# Shaping a nanobody against a bovine Mth938 domain-containing protein

The starting design is a 118-residue nanobody with no reliably predicted way of sitting on its target, the Mth938 domain-containing protein from Bos taurus. All structures and binding effects described here are computed, not measured.

Target sequence: MSSPEIASLSWGQMKVQGSTKIYKDCKVWPGGSRDWDWRETGTEHSPGVQPADVEEVVEKGVQILVIGRGMSEALKVPPSTVEYLKKKGIDVRVLQTEQAVKEYNALATQGIRVGGVFHSTC

Starting nanobody: QWQLVESGGGLVQAGGSLRLSCTASGFADEEYDIGWYRQTAGNEREWVAFINYNKFAAYADSVKGRFTISRDNAKNTVYLQMNSLKPEDTAVYYCAASVDDDFDEFHWGQGTPVTVSS

Computed backbone of the complex, before any changes:
Amino acid sequence: MSSPEIASLSWGQMKVQGSTKIYKDCKVWPGGSRDWDWRETGTEHSPGVQPADVEEVVEKGVQILVIGRGMSEALKVPPSTVEYLKKKGIDVRVLQTEQAVKEYNALATQGIRVGGVFHSTC
Amino acid sequence: QWQLVESGGGLVQAGGSLRLSCTASGFADEEYDIGWYRQTAGNEREWVAFINYNKFAAYADSVKGRFTISRDNAKNTVYLQMNSLKPEDTAVYYCAASVDDDFDEFHWGQGTPVTVSS
Repeated sequence: MSSPEIASLSWGQMKVQGSTKIYKDCKVWPGGSRDWDWRETGTEHSPGVQPADVEEVVEKGVQILVIGRGMSEALKVPPSTVEYLKKKGIDVRVLQTEQAVKEYNALATQGIRVGGVFHSTC
Repeated sequence: QWQLVESGGGLVQAGGSLRLSCTASGFADEEYDIGWYRQTAGNEREWVAFINYNKFAAYADSVKGRFTISRDNAKNTVYLQMNSLKPEDTAVYYCAASVDDDFDEFHWGQGTPVTVSS
């Protein structure tokens, strides 16, 4: 399955190709996407993205995982999450969400199995 | 109870400028982010600009270089300076607020109409 492109990004709204949903926070992987619901894991802006937030995407089998940490970069990504991904052999890219979407789409267009978790507000 | 009130809309000729304001109340001591959307009849709201509490700003490609968003936290007011206006900028402009606990709700103002004549 190929990685779907992110069709649009606005403050608080994301659209992913192949999905009719409009996401505020989303998870994306080769062949799919869904809401990234922070209540499932108890995530907050600080201490930030937990290994549990990315585990589903990792389990889909990705070479690169892109983390969009918000339009103003308020969402932290602690070292424990980065190390979790490194131990799984996954190249992680932590970026401001506009840049994260551009990087993700470039990789998806190249046919790389790229996944991501994206925060579209602060 | 919180409230967002937009002002500063009106009629302006192409190439002109307008300054919109969005005044927020009822957020107590909450840090909040403010953005602007705009809407024409029969279309979805289109994002315009966003500013967080610490004054980081981002813009839609269609307005970059022409619009500037700023904020005065002491007055709980966010400004959208709109320069080099085009007829395509004609819309109702809405401000929206998000607070940090972020459980899916934007809080919307009532809107202020802007008309740019050619």

Residues are numbered sequentially along each chain, without an antibody numbering scheme. Each candidate is made from the best design so far and compared with it.

## The three binding loops

Q: What does F56Q/A96Y/A97W/D102Y do? It replaces the binder's Phe56 in CDR2 and puts three aromatic residues into CDR3, at positions with no established contacts.

A: Computed binding goes down, and the starting design stays. The nanobody still lacks a settled placement, so no contact or single mutation can be blamed.

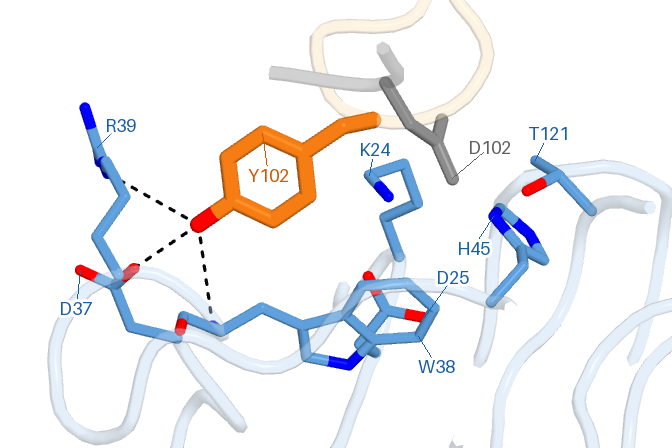
D102Y is shown with the old side chain in gray, the new one in orange and target residues, including Lys24, Asp37 and Arg39, in blue. Here and below, any dashes link polar atoms that lie close in one sampled model; a bond that most other predictions lack is treated as absent in the text.

Q: What about D29I, which makes an acidic CDR1 residue with no known target partner hydrophobic?

A: Predicted affinity falls and the mutation is dropped. The placement remains too uncertain to suggest why.

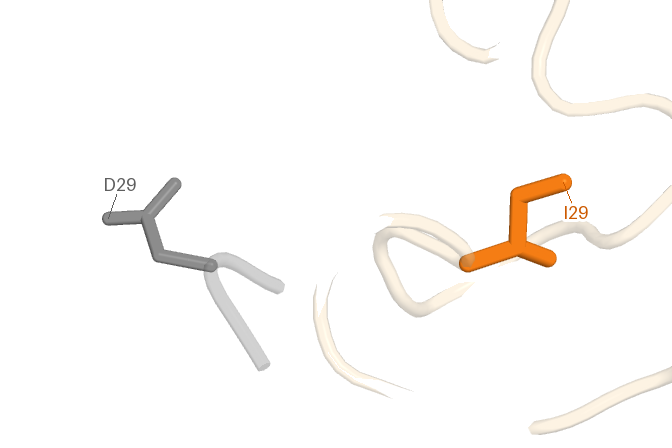
D29I is shown with the old binder overlaid on the new pose and no target residue near enough to draw.

Q: How does N52S fare, shortening a polar CDR2 side chain whose contacts are also unknown?

A: Computed binding goes up sharply, making this the best design so far. The nanobody now has a defined position around target Trp11. Its Ser52 makes no consistent contact with the target, so direct contacts do not explain the gain.

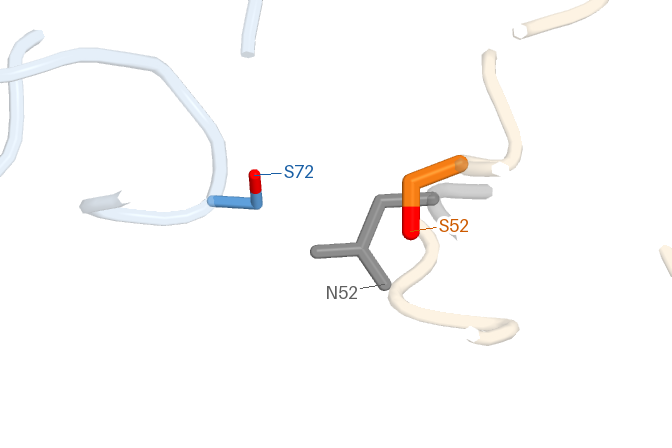
N52S is shown beside target Ser72.

## CDR3 and the surface around target Trp11

Q: The binder's Ser98, in CDR3, rests against target Trp11. What happens with S98D?

A: The mutation is computed to be unfavorable, and serine stays. Asp98 still touches target Trp11, forms a salt bridge with target Lys24 and hydrogen-bonds to target Thr121. However, binder Trp47 leaves target Met71 and binder Phe103 leaves target Arg39. These losses may outweigh the new polar bonds.

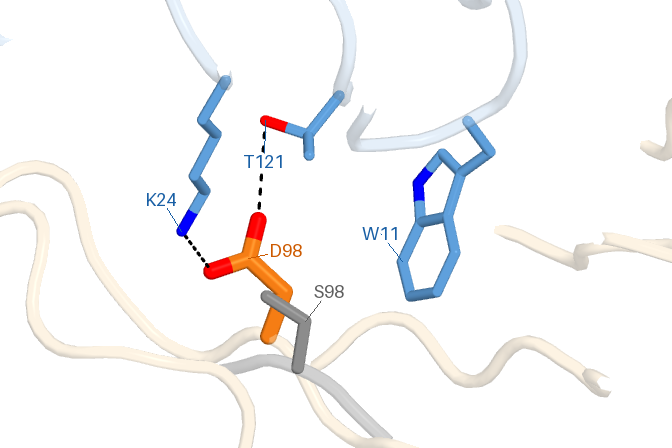
S98D is shown with target Trp11, Lys24 and Thr121.

Q: The binder's Asp104, also in CDR3, has no lasting target contact. What does D104L do?

A: Predicted affinity falls steeply, and the candidate is set aside. The nanobody can no longer be placed reliably. No direct contact explains this, though the aspartate may influence the loop's shape in this design.

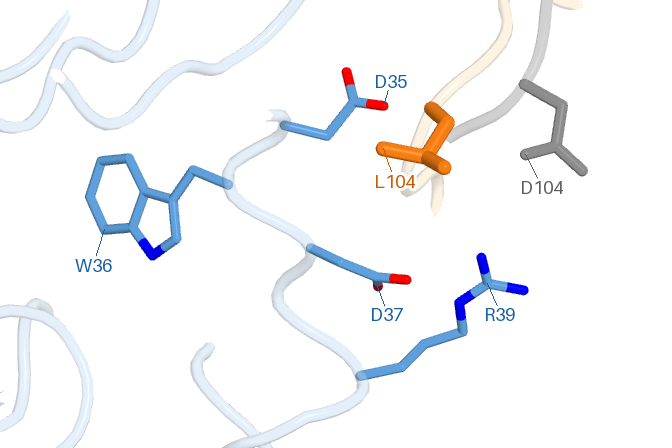
D104L is shown with target Asp35, Trp36, Asp37 and Arg39.

Q: What comes of D100E, which lengthens a CDR3 acid that only grazes target His45 and Cys122?

A: Computed binding is essentially unchanged, so Asp100 stays. The glutamate makes fuller contact with both target residues, but binder Trp47 loses target Met71 and binder Ser98 loses target Trp11. Binder Asp101 gains a backbone hydrogen bond with target His45 while nearing the like-charged target Glu44. The gains and costs plausibly cancel.

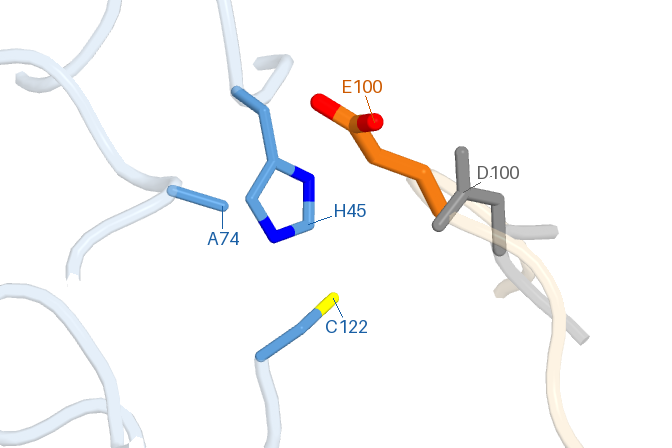
D100E is shown with target His45, Ala74 and Cys122.

Q: The binder's Phe50, in CDR2, lies against target Trp11 and Met71. How does F50V compare?

A: Computed binding goes far down, and phenylalanine is retained. No dependable placement remains. A short, branched valine probably cannot cover the nonpolar surface that the ring spans.

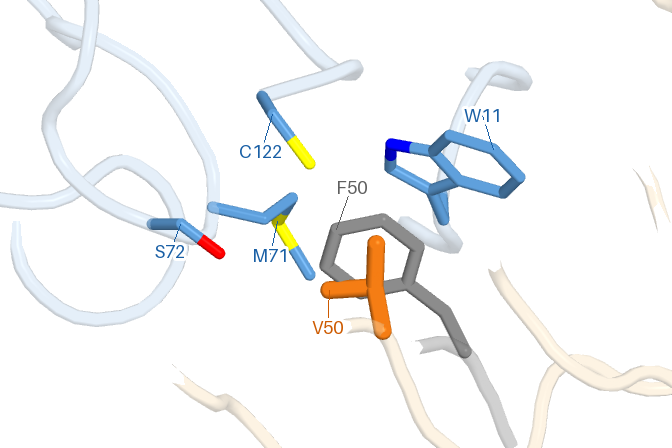
F50V is shown with target Trp11, Met71, Ser72 and Cys122.

Q: What is the effect of F103Q, at a CDR3 position that leans on target Trp38 and Arg39?

A: Predicted affinity holds about level, and the mutation is not adopted. Gln103 stays against target Arg39 and hydrogen-bonds to it and to target Asp37. Polar bonds appear to stand in for the lost aromatic packing.

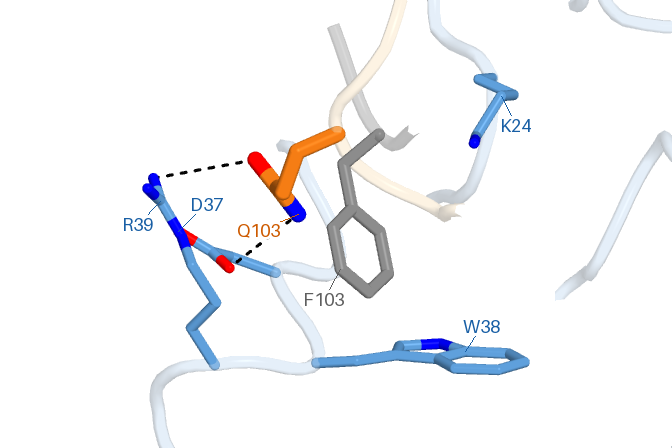
F103Q is shown with target Asp37, Trp38 and Arg39.

Q: What does G35F/A96Y/S98M/D104Q do across CDR1 and CDR3? The binder's Gly35 and Ala96 brush target Trp11, its Ser98 sits against that ring, and its Asp104 has no regular partner.

A: The combination is computed to be strongly unfavorable and is discarded. The placement becomes uncertain. Three larger side chains may crowd target Trp11, but their effects cannot be separated from each other or from D104Q.

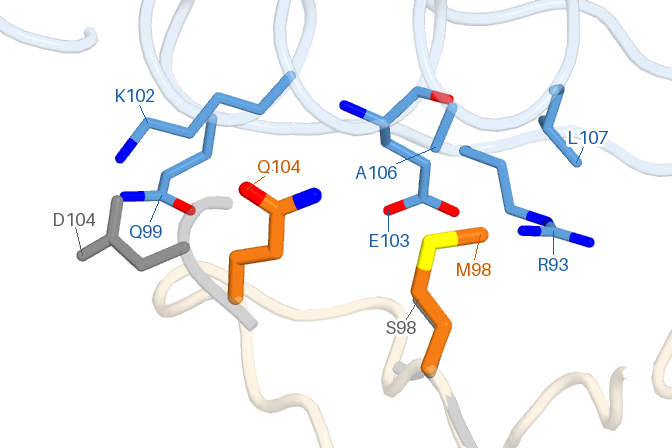
S98M/D104Q is shown with the old binder overlaid on the new pose, near target residues including Arg93, Gln99, Lys102 and Glu103.

Q: And I34F/G35F/F50Y/A96Y? The binder's Ile34, Gly35 and Ala96 each touch target Trp11 lightly, while its Phe50 meets target Trp11 and Met71.

A: Predicted affinity falls a long way, and none of these mutations is kept. The nanobody has no clear seat on the target. Excess bulk around the tryptophan is a plausible cause, though no single mutation is isolated.

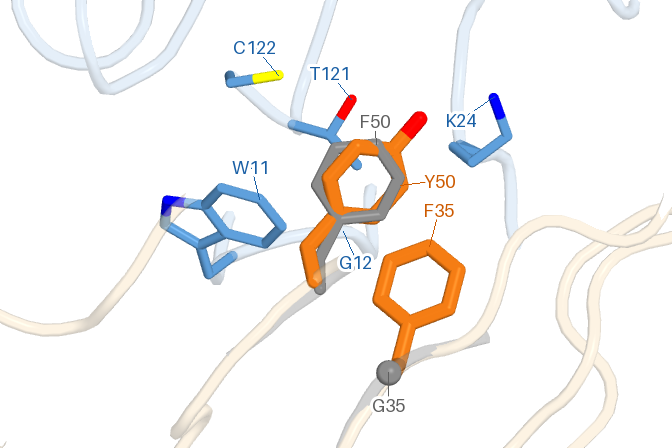
G35F/F50Y is shown with the old binder overlaid on the new pose, near target residues including Trp11, Gly12 and Cys122.

Q: The binder's Phe106, in CDR3, covers target Trp11 and Gly12. What happens when F106Y adds a hydroxyl?

A: Computed binding goes down sharply, so the candidate is rejected. Its placement is unreliable, but the hydroxyl may lack room or a hydrogen-bond partner at this site.

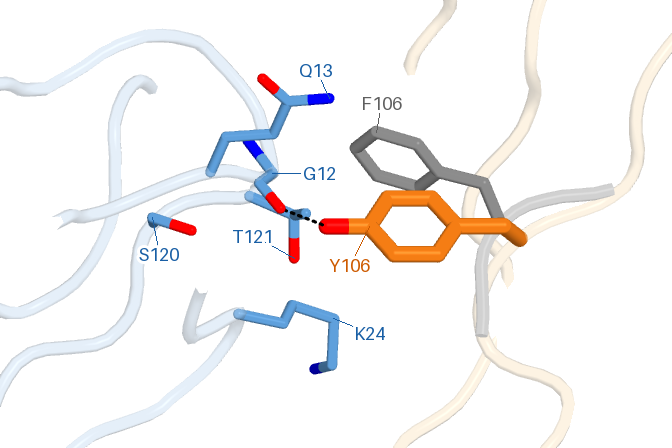
F106Y is shown with the old binder overlaid on the new pose, near target residues including Gly12, Gln13 and Lys24.

Q: How does I34M/S98D/F103P/F106L fare? Binder Ile34 skims target Trp11 and binder Ser98 rests on it. Binder Phe103 meets target Trp38 and Arg39, and binder Phe106 meets target Trp11 and Gly12.

A: Predicted affinity rises, and all four mutations enter the best design so far. Met34 still only skims target Trp11. Asp98 touches that ring, pairs its charge with target Lys24 and hydrogen-bonds to target Thr121. Pro103 lies against target Asp37 and Arg39, and Leu106 keeps the partners of the old phenylalanine.

The nanobody also shifts: its Tyr37 gains a hydrogen bond to target Ser10, its Val99 gains a backbone hydrogen bond with target Lys24, and its Trp47 and Phe56 leave target Met71. Since S98D alone is unfavorable, the new arrangement may suit the aspartate better, but the credit belongs to the set.

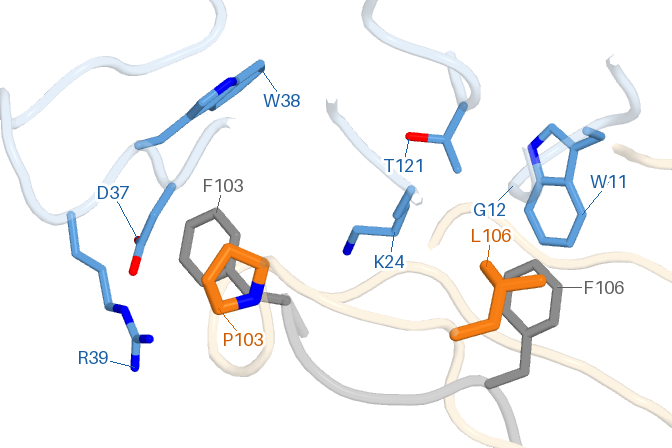
F103P/F106L is shown with target residues including Trp11, Gly12, Asp37 and Arg39.

Q: What does D98L do to the binder residue that touches target Trp11 and makes polar bonds to target Lys24 and Thr121?

A: It is computed to be highly unfavorable, and Asp98 stays. Leucine touches the same three residues but forms neither the salt bridge nor the hydrogen bond. Binder Asp100 picks up a salt bridge to target Lys24, apparently without compensating. In this arrangement, packing alone seems insufficient at position 98.

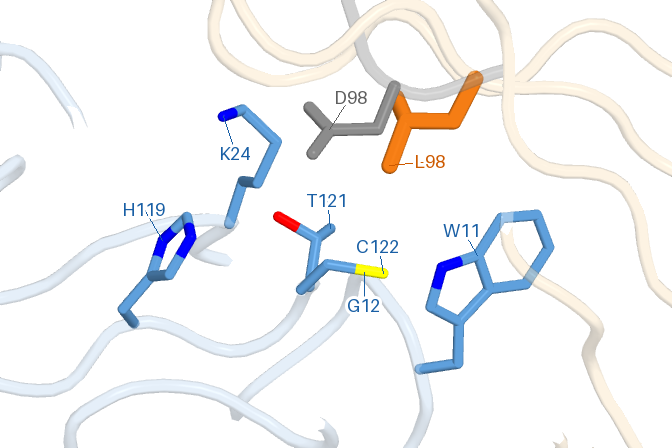
D98L is shown with target residues including Trp11, Lys24 and Thr121.

Q: The binder's Gly35, in CDR1, makes only glancing contact with target Trp11. What does G35F do on its own?

A: Computed binding goes far down, and glycine is kept. The complex loses its defined arrangement, perhaps because the new ring takes space that the target's tryptophan needs.

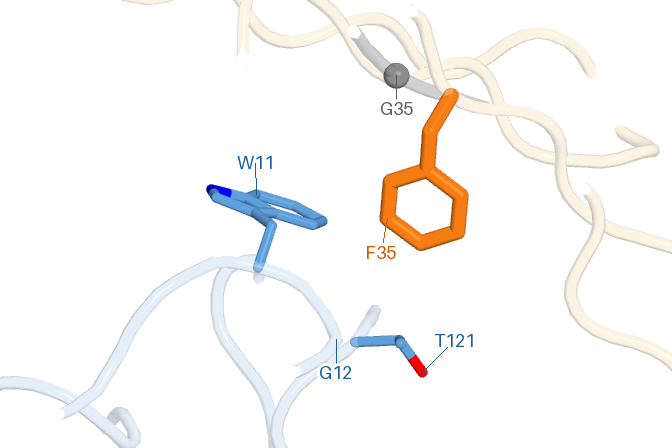
G35F is shown with target Trp11, Gly12 and Thr121.

Q: What about G35V, which gives that same glycine beside target Trp11 a smaller, branched side chain?

A: Predicted affinity again falls steeply, and Gly35 remains. No trustworthy placement emerges. That even valine is so costly suggests very little room here, although glycine's backbone flexibility could also matter.

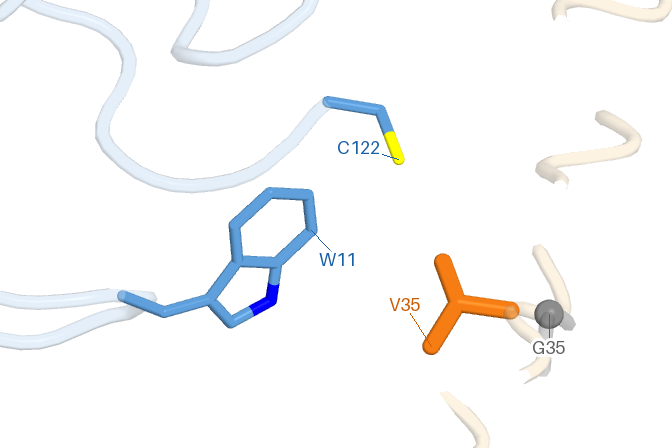
G35V is shown with the old binder overlaid on the new pose, near target Trp11 and Cys122.

## Polar and charged parts of the interface

Q: The binder's Pro103 sits against target Asp37 and Arg39. What follows from P103D?

A: Computed binding hardly moves, so proline stays. Asp103 makes a backbone hydrogen bond with target Lys24 and no salt bridge to target Arg39, while neighboring CDR3 residues trade backbone bonds. Together with F103Q, this suggests that the position tolerates quite different side chains.

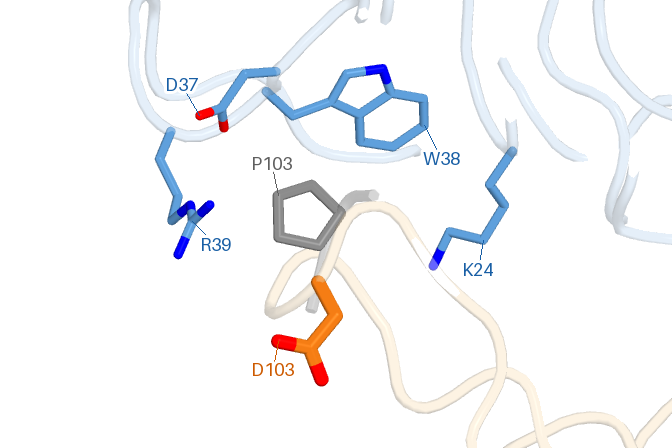
P103D is shown with target Lys24, Asp37, Trp38 and Arg39.

Q: The binder's Ser52, in CDR2, now touches target Cys122. How does S52D compare?

A: The mutation is computed to be favorable and joins the best design so far. Asp52 hydrogen-bonds to target Ser72, and binder Asp33 gains hydrogen bonds to target Trp11 and the backbone of target Cys122. This network likely accounts for the gain. Aspartate is about as large as the original asparagine, so size alone does not explain the preferences here.

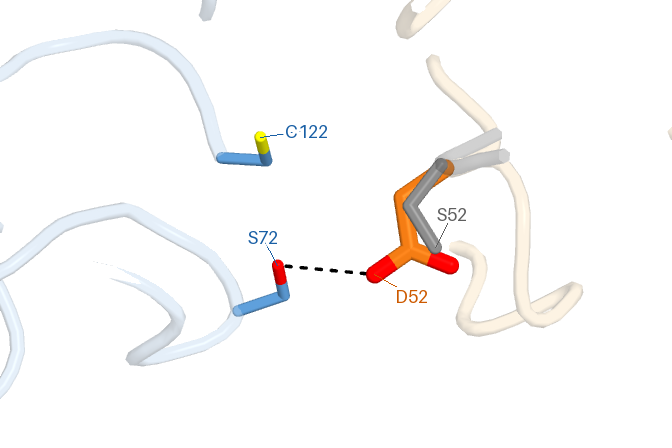
S52D is shown with target Ser72 and Cys122.

Q: The binder's Asp104 now forms a salt bridge with target Lys21 and lies near the like-charged target Asp35. What does D104L do in this setting?

A: Predicted affinity rises, and the mutation is carried forward. Leu104 settles against target Asp35 and Asp37, and binder Pro103 regains contact with target Arg39. Relief of charge repulsion and added packing probably outweigh the lost salt bridge. The same mutation is strongly unfavorable in the earlier design, where position 104 has no lasting contact, so its value seems to depend on how CDR3 sits.

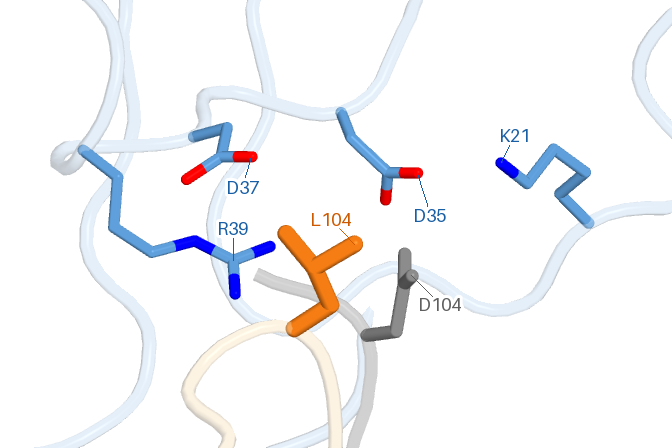
D104L is shown with target Lys21, Asp35, Asp37 and Arg39.

Q: What happens with D98T, which puts a neutral polar residue in place of the binder aspartate bonded to target Lys24 and Thr121?

A: Computed binding goes down, and aspartate is retained. Thr98 hydrogen-bonds to target Lys24 and touches target Thr121, but the salt bridge is gone, and binder Asp33 loses its bonds to target Trp11 and Cys122. A hydroxyl appears to replace only part of what the carboxylate provides in this arrangement.

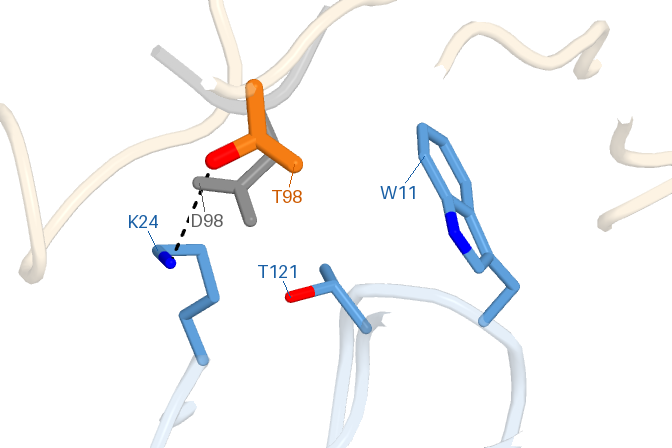
D98T is shown with target Trp11, Lys24 and Thr121.

## The interface as a whole

The best design overall carries I34M/N52D/S98D/F103P/D104L/F106L. Its predicted affinity is far above that of the start, and its modelled interface is well defined.

Its sequence: QWQLVESGGGLVQAGGSLRLSCTASGFADEEYDMGWYRQTAGNEREWVAFIDYNKFAAYADSVKGRFTISRDNAKNTVYLQMNSLKPEDTAVYYCAADVDDDPLELHWGQGTPVTVSS

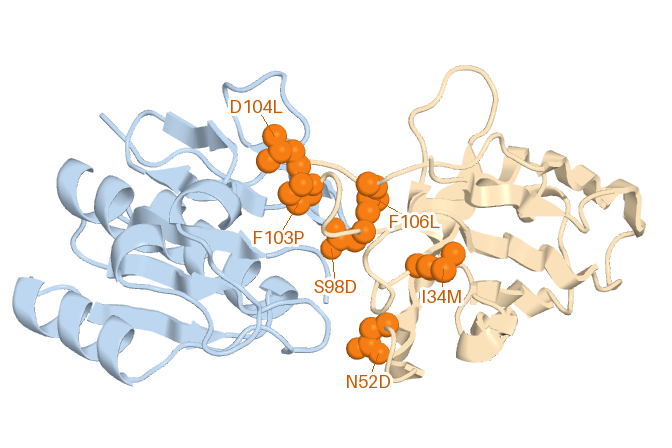
The whole final complex is shown with the target in pale blue, the binder in pale orange and side chains that differ from the start as orange spheres.

The predictions favor a binder that surrounds target Trp11 while leaving it room. The binder's Tyr37, Trp47, Phe50, Ala96 and Leu106 supply that mostly nonpolar lining, with Phe50 also reaching target Met71. They favor keeping the phenyl ring at binder position 50, glycine at 35 and a nonpolar side chain at 106.

Around this core, they favor well-placed acids: binder Asp98 for target Lys24 and Thr121, and binder Asp52 for target Ser72. The modelled interface also pairs binder Asp33 with target Trp11 and Cys122, binder Tyr37 with target Ser10, and binder Glu44 with target Lys15, though no mutation tests these directly. Leucine is preferred to aspartate at binder position 104 once it faces target Asp35 and Asp37, while position 103 is permissive.

The predictions argue against enlarging binder Gly35, shrinking Phe50 to valine, putting tyrosine at 106 or removing the charge at 98 once CDR3 is arranged around it. They also caution against moving S98D or D104L into another design unchecked, since each belongs in the best design yet lowers computed binding when made alone in an earlier one.